How does a binder grip a surface that mixes glycine, alanine and larger aliphatic residues with charged side chains? Nonpolar groups reward a close fit, while polar groups cost energy to bury unless they find partners. This is the problem posed by a patch of helices and strands on an NmrA-like domain-containing protein from Wallemia ichthyophaga, and the binder here is a nanobody. All structures and binding effects described below are computed predictions, not measurements.

The target sequence: MQAHLKTEAYLAELAQSGKILYTAIREGLYNESYPLYLSGYNIQNPADEVKIPHDGGGKGVAWASIDNLGEATAKLVAKVAGGDKSWDDRVTNNMILLSGPKSYTLADTLAIISRKVGKDIKIKQVSVEEFSSQPHLLKAMEFYSRNDDDPVAGAKDWTKRWANAYDAIQRGETTVTSNALEELLEKKPISFEETIMNI

The starting nanobody: QVQLVESGGGSVQAGGSLRLSCAASGVTFPIHLMGWFRQAPGKQREFVAAIFIPRGKTYYADSVKGRFTITRDNAKNTMYLQMDSLKPEDTAVYYCNAVIGDSEGYLIMYWGQGTQVTVSS

Here is the predicted structure of the unmutated complex.
Amino acid sequence: MQAHLKTEAYLAELAQSGKILYTAIREGLYNESYPLYLSGYNIQNPADEVKIPHDGGGKGVAWASIDNLGEATAKLVAKVAGGDKSWDDRVTNNMILLSGPKSYTLADTLAIISRKVGKDIKIKQVSVEEFSSQPHLLKAMEFYSRNDDDPVAGAKDWTKRWANAYDAIQRGETTVTSNALEELLEKKPISFEETIMNI
Amino acid sequence: QVQLVESGGGSVQAGGSLRLSCAASGVTFPIHLMGWFRQAPGKQREFVAAIFIPRGKTYYADSVKGRFTITRDNAKNTMYLQMDSLKPEDTAVYYCNAVIGDSEGYLIMYWGQGTQVTVSS
């Protein structure tokens, strides 16, 4: 949140001074990235429980389909390049949020997955230390590690820092919905539920 | 600093082919989308083609569909536009565009300087 505000403030200052014209895009979290937020939950080998440093309630995630985001981004660039006057005020020296039309708590998100796999799945809130020490999560996160010399240590460091994503969700940084995605697509966006049910 | 450099422009007879390249340098975050736009004298800049990088999905303007092909080399951060069956109305300055992330989670649009394509009848 605060880092995004610094970028917007800097770009706005340059634009007010007449130095640049810009368009900034912020995307919602991808439907397809849900395992990153549910301790790597695997619907092909369903478990009864997920351990995360969050209780699953409160502010949610306005999930957005990655395929919808690709199409909408291409259409948005075309409107900016073509000078579409109906979009000028929204794109010129401005930020556009491309997020889903509905916010889902992590509990709501998991309830949809429970229906898909036919199993009642519970959230167990755990400490950041217990979360970041889960062997299956560390193994899955070696791919995202930047420490080629010691991939296990890198995965643990990354996973511990990843726990900060739950604080961002709790602060409401991922819950803001937007109509811009549907407007650009000119059709209903693919819902989180549709993405899950088609796995 | 991010820079986009187009190359491969030139003059060709109608029915001929050209291949444009766009190389992205100074990129420290993943490229989200790359595309081509063109502007003929006295006209507004118009969309030609784009590729959505995470899925590899391509998009084309109706005027070029079936004649132009956009591809990319992920390892080189380079995008290509193969232009076949060129027509005089394809004459324009072609601009590369890219949508690239930054350290703060924004996606920012960048533009190249353009390369001239001239198709004579």

Residues are numbered sequentially along each chain, not by an antibody scheme. Each round mutates the current lead, meaning the best design so far, and is judged against it.

Up, down, or flat: predicted binding after H32Q? Down. His32, in the nanobody's CDR1 loop, lies against target Glu27 and hydrogen bonds to it. Glutamine bonds to target Tyr30 instead, and elsewhere binder Glu104 loses its hydrogen bond to the backbone of target Thr7. The new bond apparently does not make up for a ring that offers Glu27 both a polar partner and a surface to rest on. The starting design remains the current lead.

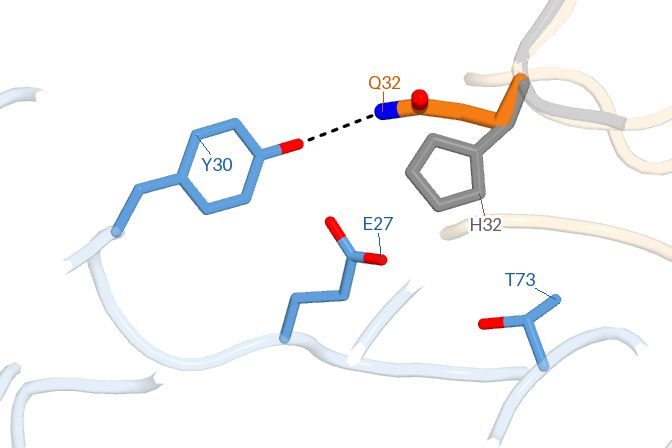
H32Q near target Glu27, Tyr30 and Thr73, with the old side chain in gray, the new one in orange and target residues in blue. Only one of the repeated predictions is pictured each time, with dashes for its possible hydrogen bonds; the text goes by what most predictions agree on, which may be fewer bonds.

True or false: the L107P variant is predicted to outperform the current lead. False, it falls far short. Binder Leu107, in CDR3, touches target Ile25 and Glu27 and forms a main-chain hydrogen bond with the strand at Ile25. With proline, the nanobody cannot be placed reliably on the target. Proline lacks an amide hydrogen and restricts the backbone, so it probably disrupts this pairing. The mutation is dropped.

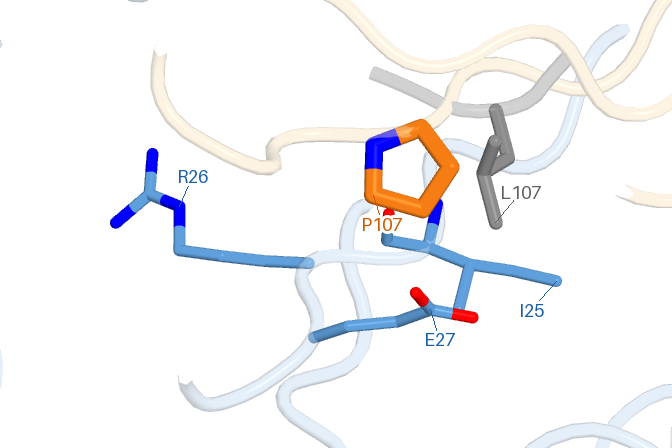
L107P beside target Ile25, Arg26 and Glu27.

What would you expect if L33I were applied to the binder? Expect much weaker binding. Leu33 of CDR1 rests on Thr73 and Ala74 of a target helix, and the isoleucine variant yields no trustworthy model of the complex. The two side chains are isomers, which points to shape as the likely cause: isoleucine branches next to the backbone, where it may crowd its neighbors or reach the helix poorly. Leucine stays for the next round.

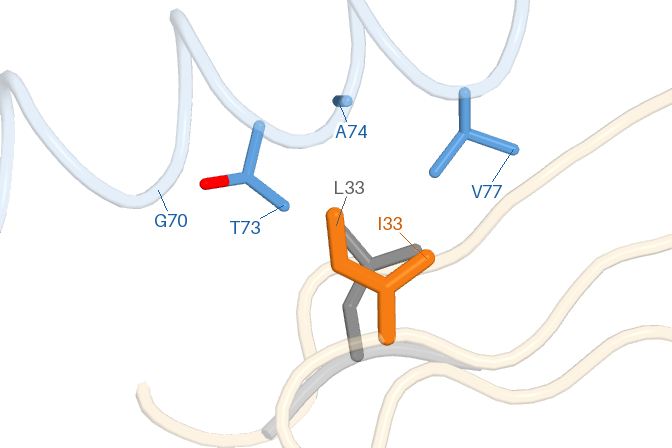
L33I with target Gly70, Thr73, Ala74 and Val77.

Where does E104M + Y106K + L107R land relative to the current lead? Far below it in predicted binding. All three mutations fall in CDR3. In the lead, Glu104 hydrogen bonds to target His4 and Thr7, while Tyr106 bonds to target Glu8 and the His4 backbone and lies against Ala24 and Met95. Binder Leu107 covers target Ile25. The variant has no dependable bound arrangement and is discarded. Positive charges may be ill suited to these partly nonpolar contacts, but no single mutation can be blamed.

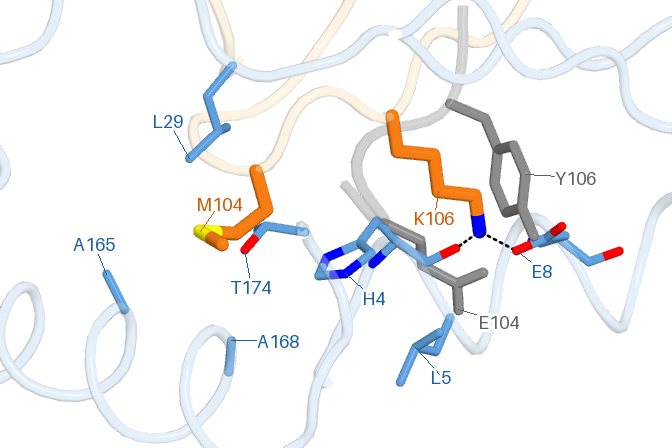
Y106K and E104M, with target residues including His4, Leu5 and Glu8.

True or false: with H32R + Y59N + Y106W, the nanobody is no longer predicted to bind as well as the current lead. True, and by a wide margin. These mutations replace the histidine that meets target Glu27, the CDR2 tyrosine lying over target Gly70 and Glu71, and the CDR3 tyrosine that bonds to target Glu8. The resulting model is too uncertain to show new contacts. Changing size and hydrogen bonding in every CDR at once may disturb too much of the fit, and the set is not kept.

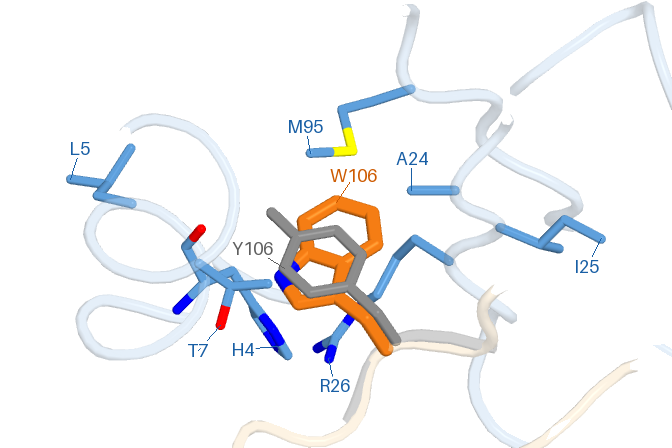
Y106W among target His4, Thr7, Ala24, Ile25, Arg26 and Met95.

Up, down, or flat: predicted binding after L33F? Up. Phenylalanine keeps leucine's contacts with target Thr73 and Ala74 and extends to Val77. Elsewhere, binder Phe52 picks up target Leu69, binder Tyr106 meets target Arg26, and binder Met109 gains a main-chain hydrogen bond with target Thr23. In exchange, binder Val99 leaves target Thr73 and binder Glu104 leaves target His4. A broad ring plausibly covers this helix face better, and like leucine it avoids isoleucine's early branch. The L33F variant becomes the current lead.

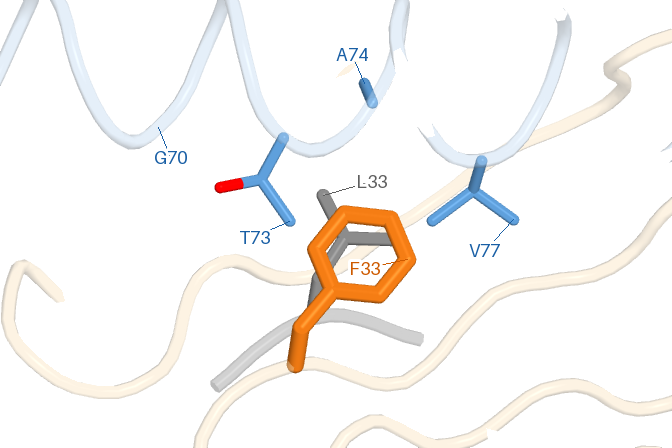
L33F with target Gly70, Thr73, Ala74 and Val77.

True or false: H32N + E104Q + M109Q would outperform the current lead in modelled binding. False, it would do far worse. In the lead, binder His32 and Glu104 hydrogen bond to target Glu27 and Thr7, respectively, and Met109 of CDR3 nestles among target Thr23, Leu76, Val77 and Val80. No reliable complex emerges for the variant. Putting a polar amide into methionine's largely hydrophobic niche is a reasonable suspect, although the other mutations may contribute. The lead is unchanged.

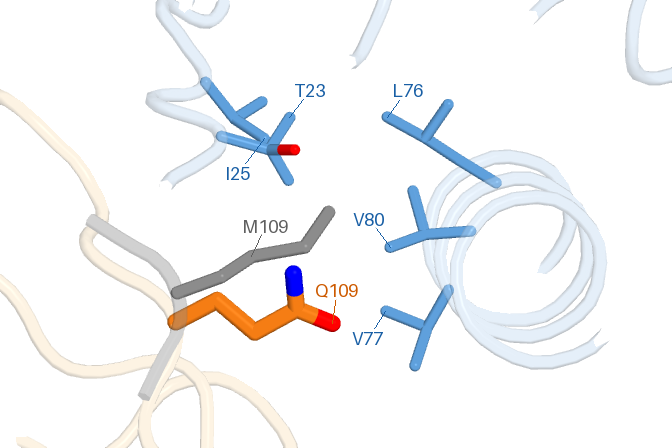
M109Q among target Thr23, Ile25, Leu76, Val77 and Val80.

What would you expect from F33I + Y106R + L107M? Expect binding to weaken greatly. The binder gives up the Phe33 ring on the target helix, the Tyr106 ring that touches target Glu8, Arg26 and Met95, and the leucine over target Ile25. Where the replacements sit cannot be said with confidence. Isoleucine at position 33 already fares badly alone and could be enough to explain this result, so little can be concluded about the other two mutations. None is carried forward.

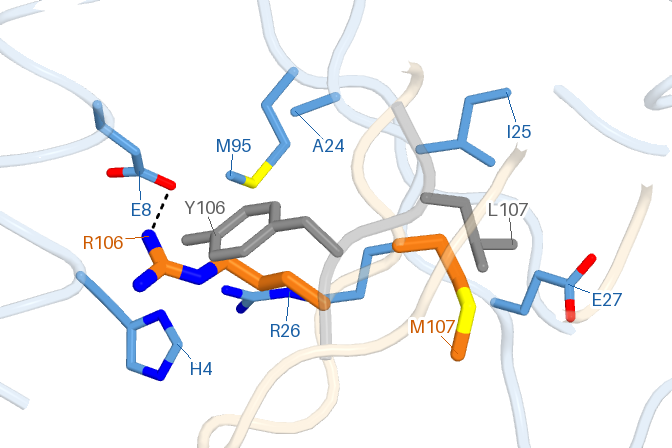
Y106R and L107M near target Glu8, Ile25, Arg26, Glu27 and Met95.

Where does Y59Q + G101R + I108L land relative to the current lead? Above it, according to the prediction. Binder Tyr59 lies on target Gly70 and Glu71 and bonds to the Glu71 backbone, whereas glutamine bonds to the Gly70 backbone. In CDR3, Arg101 just grazes target Glu27 where glycine has no steady contact, and Leu108 touches target Ala24 as isoleucine does.

In the binder's framework, Phe47 gains contact with target Ala74 and Phe37 loses target Ala81. The main-chain bond from binder Met109 to target Thr23 also disappears. These exchanges do not clearly explain the gain or single out one mutation, and all three pass into the new lead.

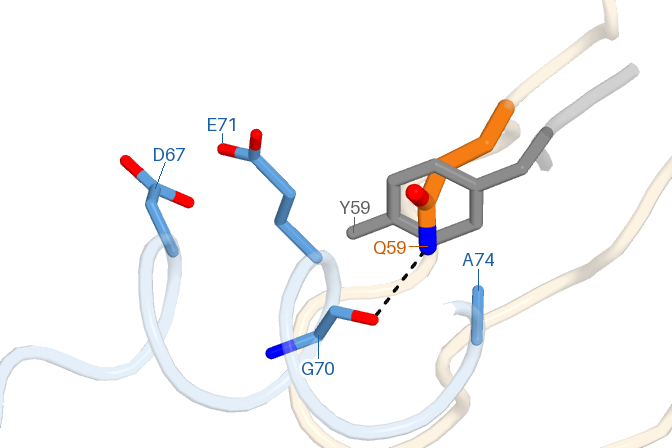
Y59Q beside target Asp67, Gly70, Glu71 and Ala74.

True or false: with R55N, the nanobody is no longer predicted to bind as well as the current lead. False; its predicted binding improves. Arg55 in CDR2 touches target Ile66 and forms a salt bridge with target Asp67. Asparagine keeps the Ile66 contact and hydrogen bonds to Asp67, while binder Lys57 now reaches that aspartate and takes over the salt bridge. A shorter, neutral residue may leave room for the lysine and repel it less, giving the carboxylate a better set of partners. R55N joins the lead.

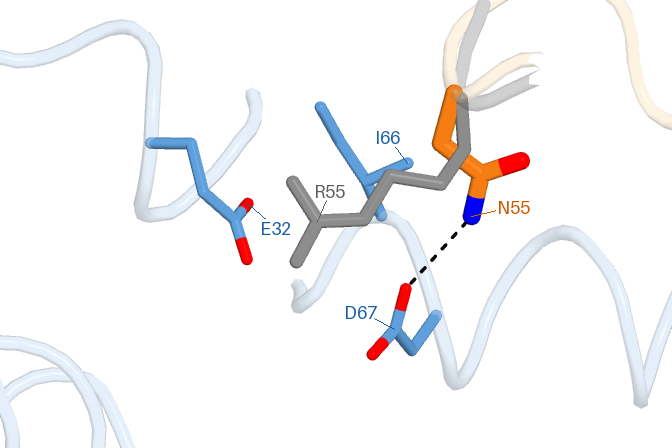
R55N with target Glu32, Ile66 and Asp67.

Up, down, or flat: predicted binding after E104N? Flat. Like glutamate, asparagine at this CDR3 position touches target Thr7 and hydrogen bonds to it, although the bond to the Thr7 backbone is lost. A threonine hydroxyl can pair with either an amide or a carboxylate, which suggests that the negative charge is dispensable here. With no clear gain, the lead keeps Glu104.

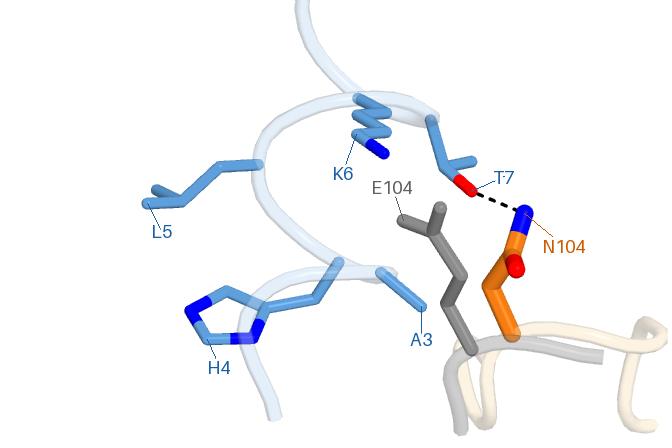
E104N alongside target residues Ala3 through Thr7.

True or false: the R101W variant is predicted to outperform the current lead. False, the two roughly tie. Arginine and tryptophan each only brush target Glu27. Binder Pro54 loses contact with target Tyr30, and binder Glu104 loses a hydrogen bond to target Thr7, with no evident net cost. That such different side chains score alike suggests position 101 is peripheral to the interface. Arginine stays.

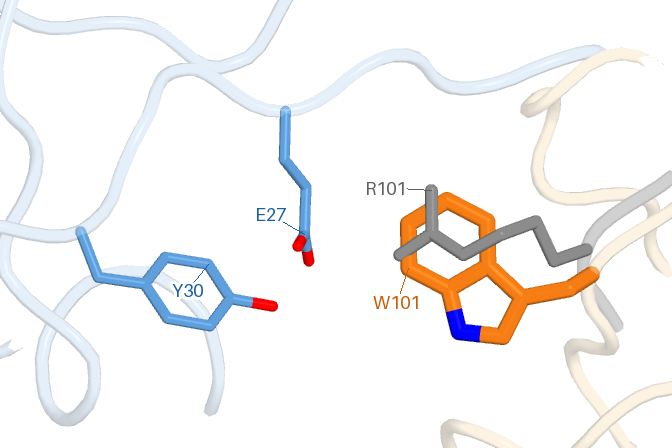
R101W near target Glu27 and Tyr30.

What would you expect if F52I were applied to the binder? Expect much weaker binding. Phe52 in CDR2 spans target Ile66, Leu69 and Gly70, but isoleucine reaches only Gly70, and binder Gln59 loses its bond to that glycine's backbone. Because glycine has no side chain, it leaves an open stretch of helix on which a ring can lie. Isoleucine is also hydrophobic but seems to lack the reach and flatness for this job, and it is not adopted.

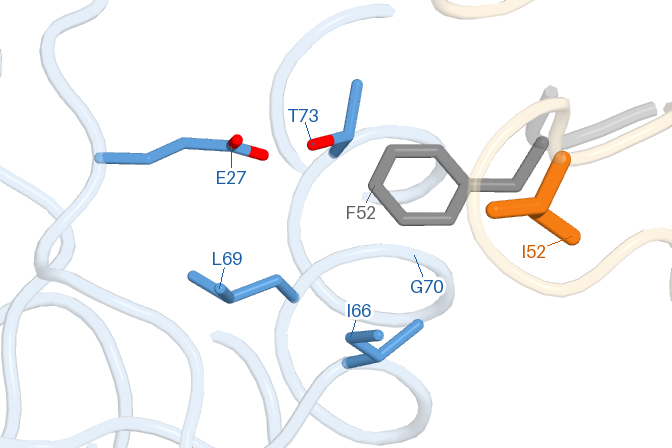
F52I with target Ile66, Leu69, Gly70 and Thr73.

Where does the Q59M variant land relative to the current lead? About on par in predicted binding. Binder Gln59 hydrogen bonds to the backbone of target Gly70, and methionine simply rests against the same residue. The lost bond may be offset by nonpolar contact and by a lower cost of shedding water. The lead retains glutamine.

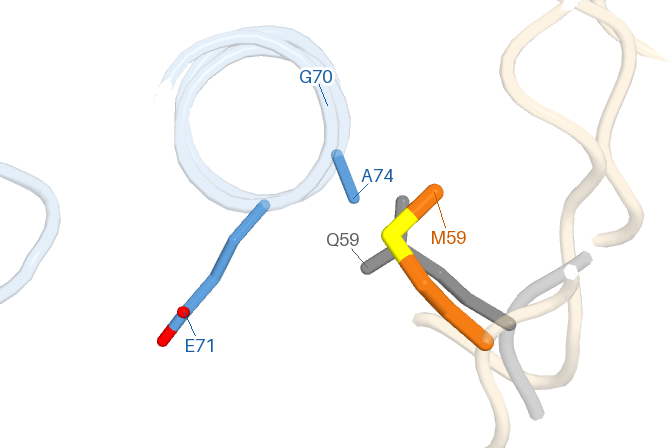
Q59M beside target Gly70, Glu71 and Ala74.

True or false: with F52P, the nanobody is no longer predicted to bind as well as the current lead. True, the modelled loss is large. Proline keeps contact with target Gly70 but gives up Ile66 and Leu69, just as isoleucine does. It may also strain CDR2, though the missing ring is the simpler explanation because it fits both variants. Phe52 stays.

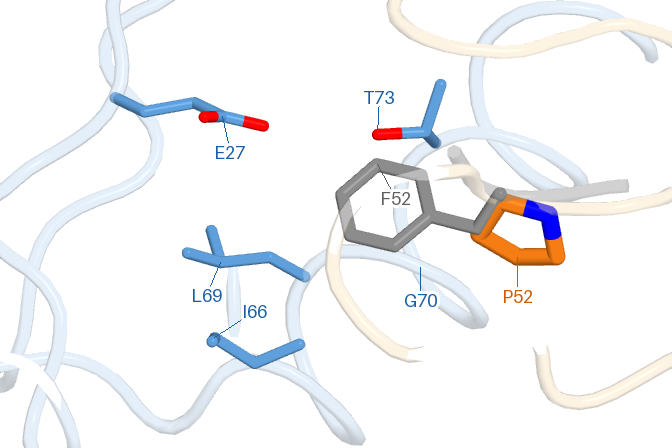
F52P with target Ile66, Leu69, Gly70 and Thr73.

The best design overall carries L33F + R55N + Y59Q + G101R + I108L. It is predicted to bind far better than the starting nanobody, and its interface is modelled with confidence.

Its sequence: QVQLVESGGGSVQAGGSLRLSCAASGVTFPIHFMGWFRQAPGKQREFVAAIFIPNGKTQYADSVKGRFTITRDNAKNTMYLQMDSLKPEDTAVYYCNAVIRDSEGYLLMYWGQGTQVTVSS

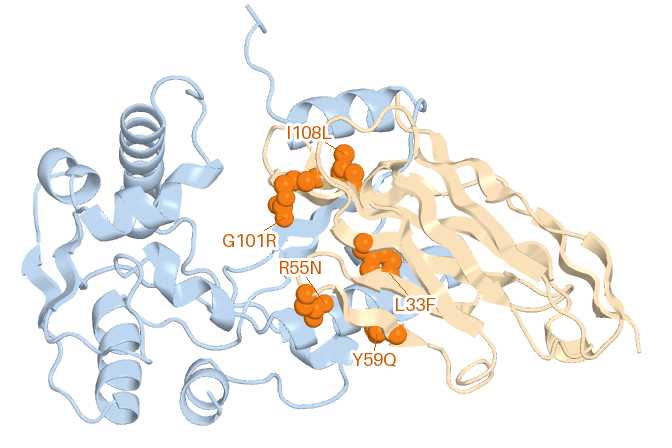
The whole final complex, with the target in pale blue, the binder in pale orange and side chains that differ from the start as orange spheres.

What, then, does this target want from a binder? The predictions most clearly favor aromatic rings against the helical surface from target Ile66 to Val77. Phenylalanine is the best residue tried at both binder positions 33 and 52, and framework Phe37, Phe47 and Trp111 extend the nonpolar contact in the model. At target Asp67, the favored arrangement is a short, neutral hydrogen-bonding residue at binder position 55, with Lys57 supplying the charge.

In CDR3, the predictions favor a residue such as leucine at 107 whose backbone can pair with target Ile25. They also support keeping binder Tyr106 and the hydrophobic Met109, though that evidence comes only from combined mutations. In CDR1, histidine at 32 is preferred to glutamine opposite target Glu27. There is more freedom at binder positions 59 (glutamine or methionine), 101 (arginine or tryptophan) and 104 (glutamate or asparagine). The predictions argue against isoleucine at 33 or 52, proline at 52 or 107, and replacing several of the closely fitted residues at once.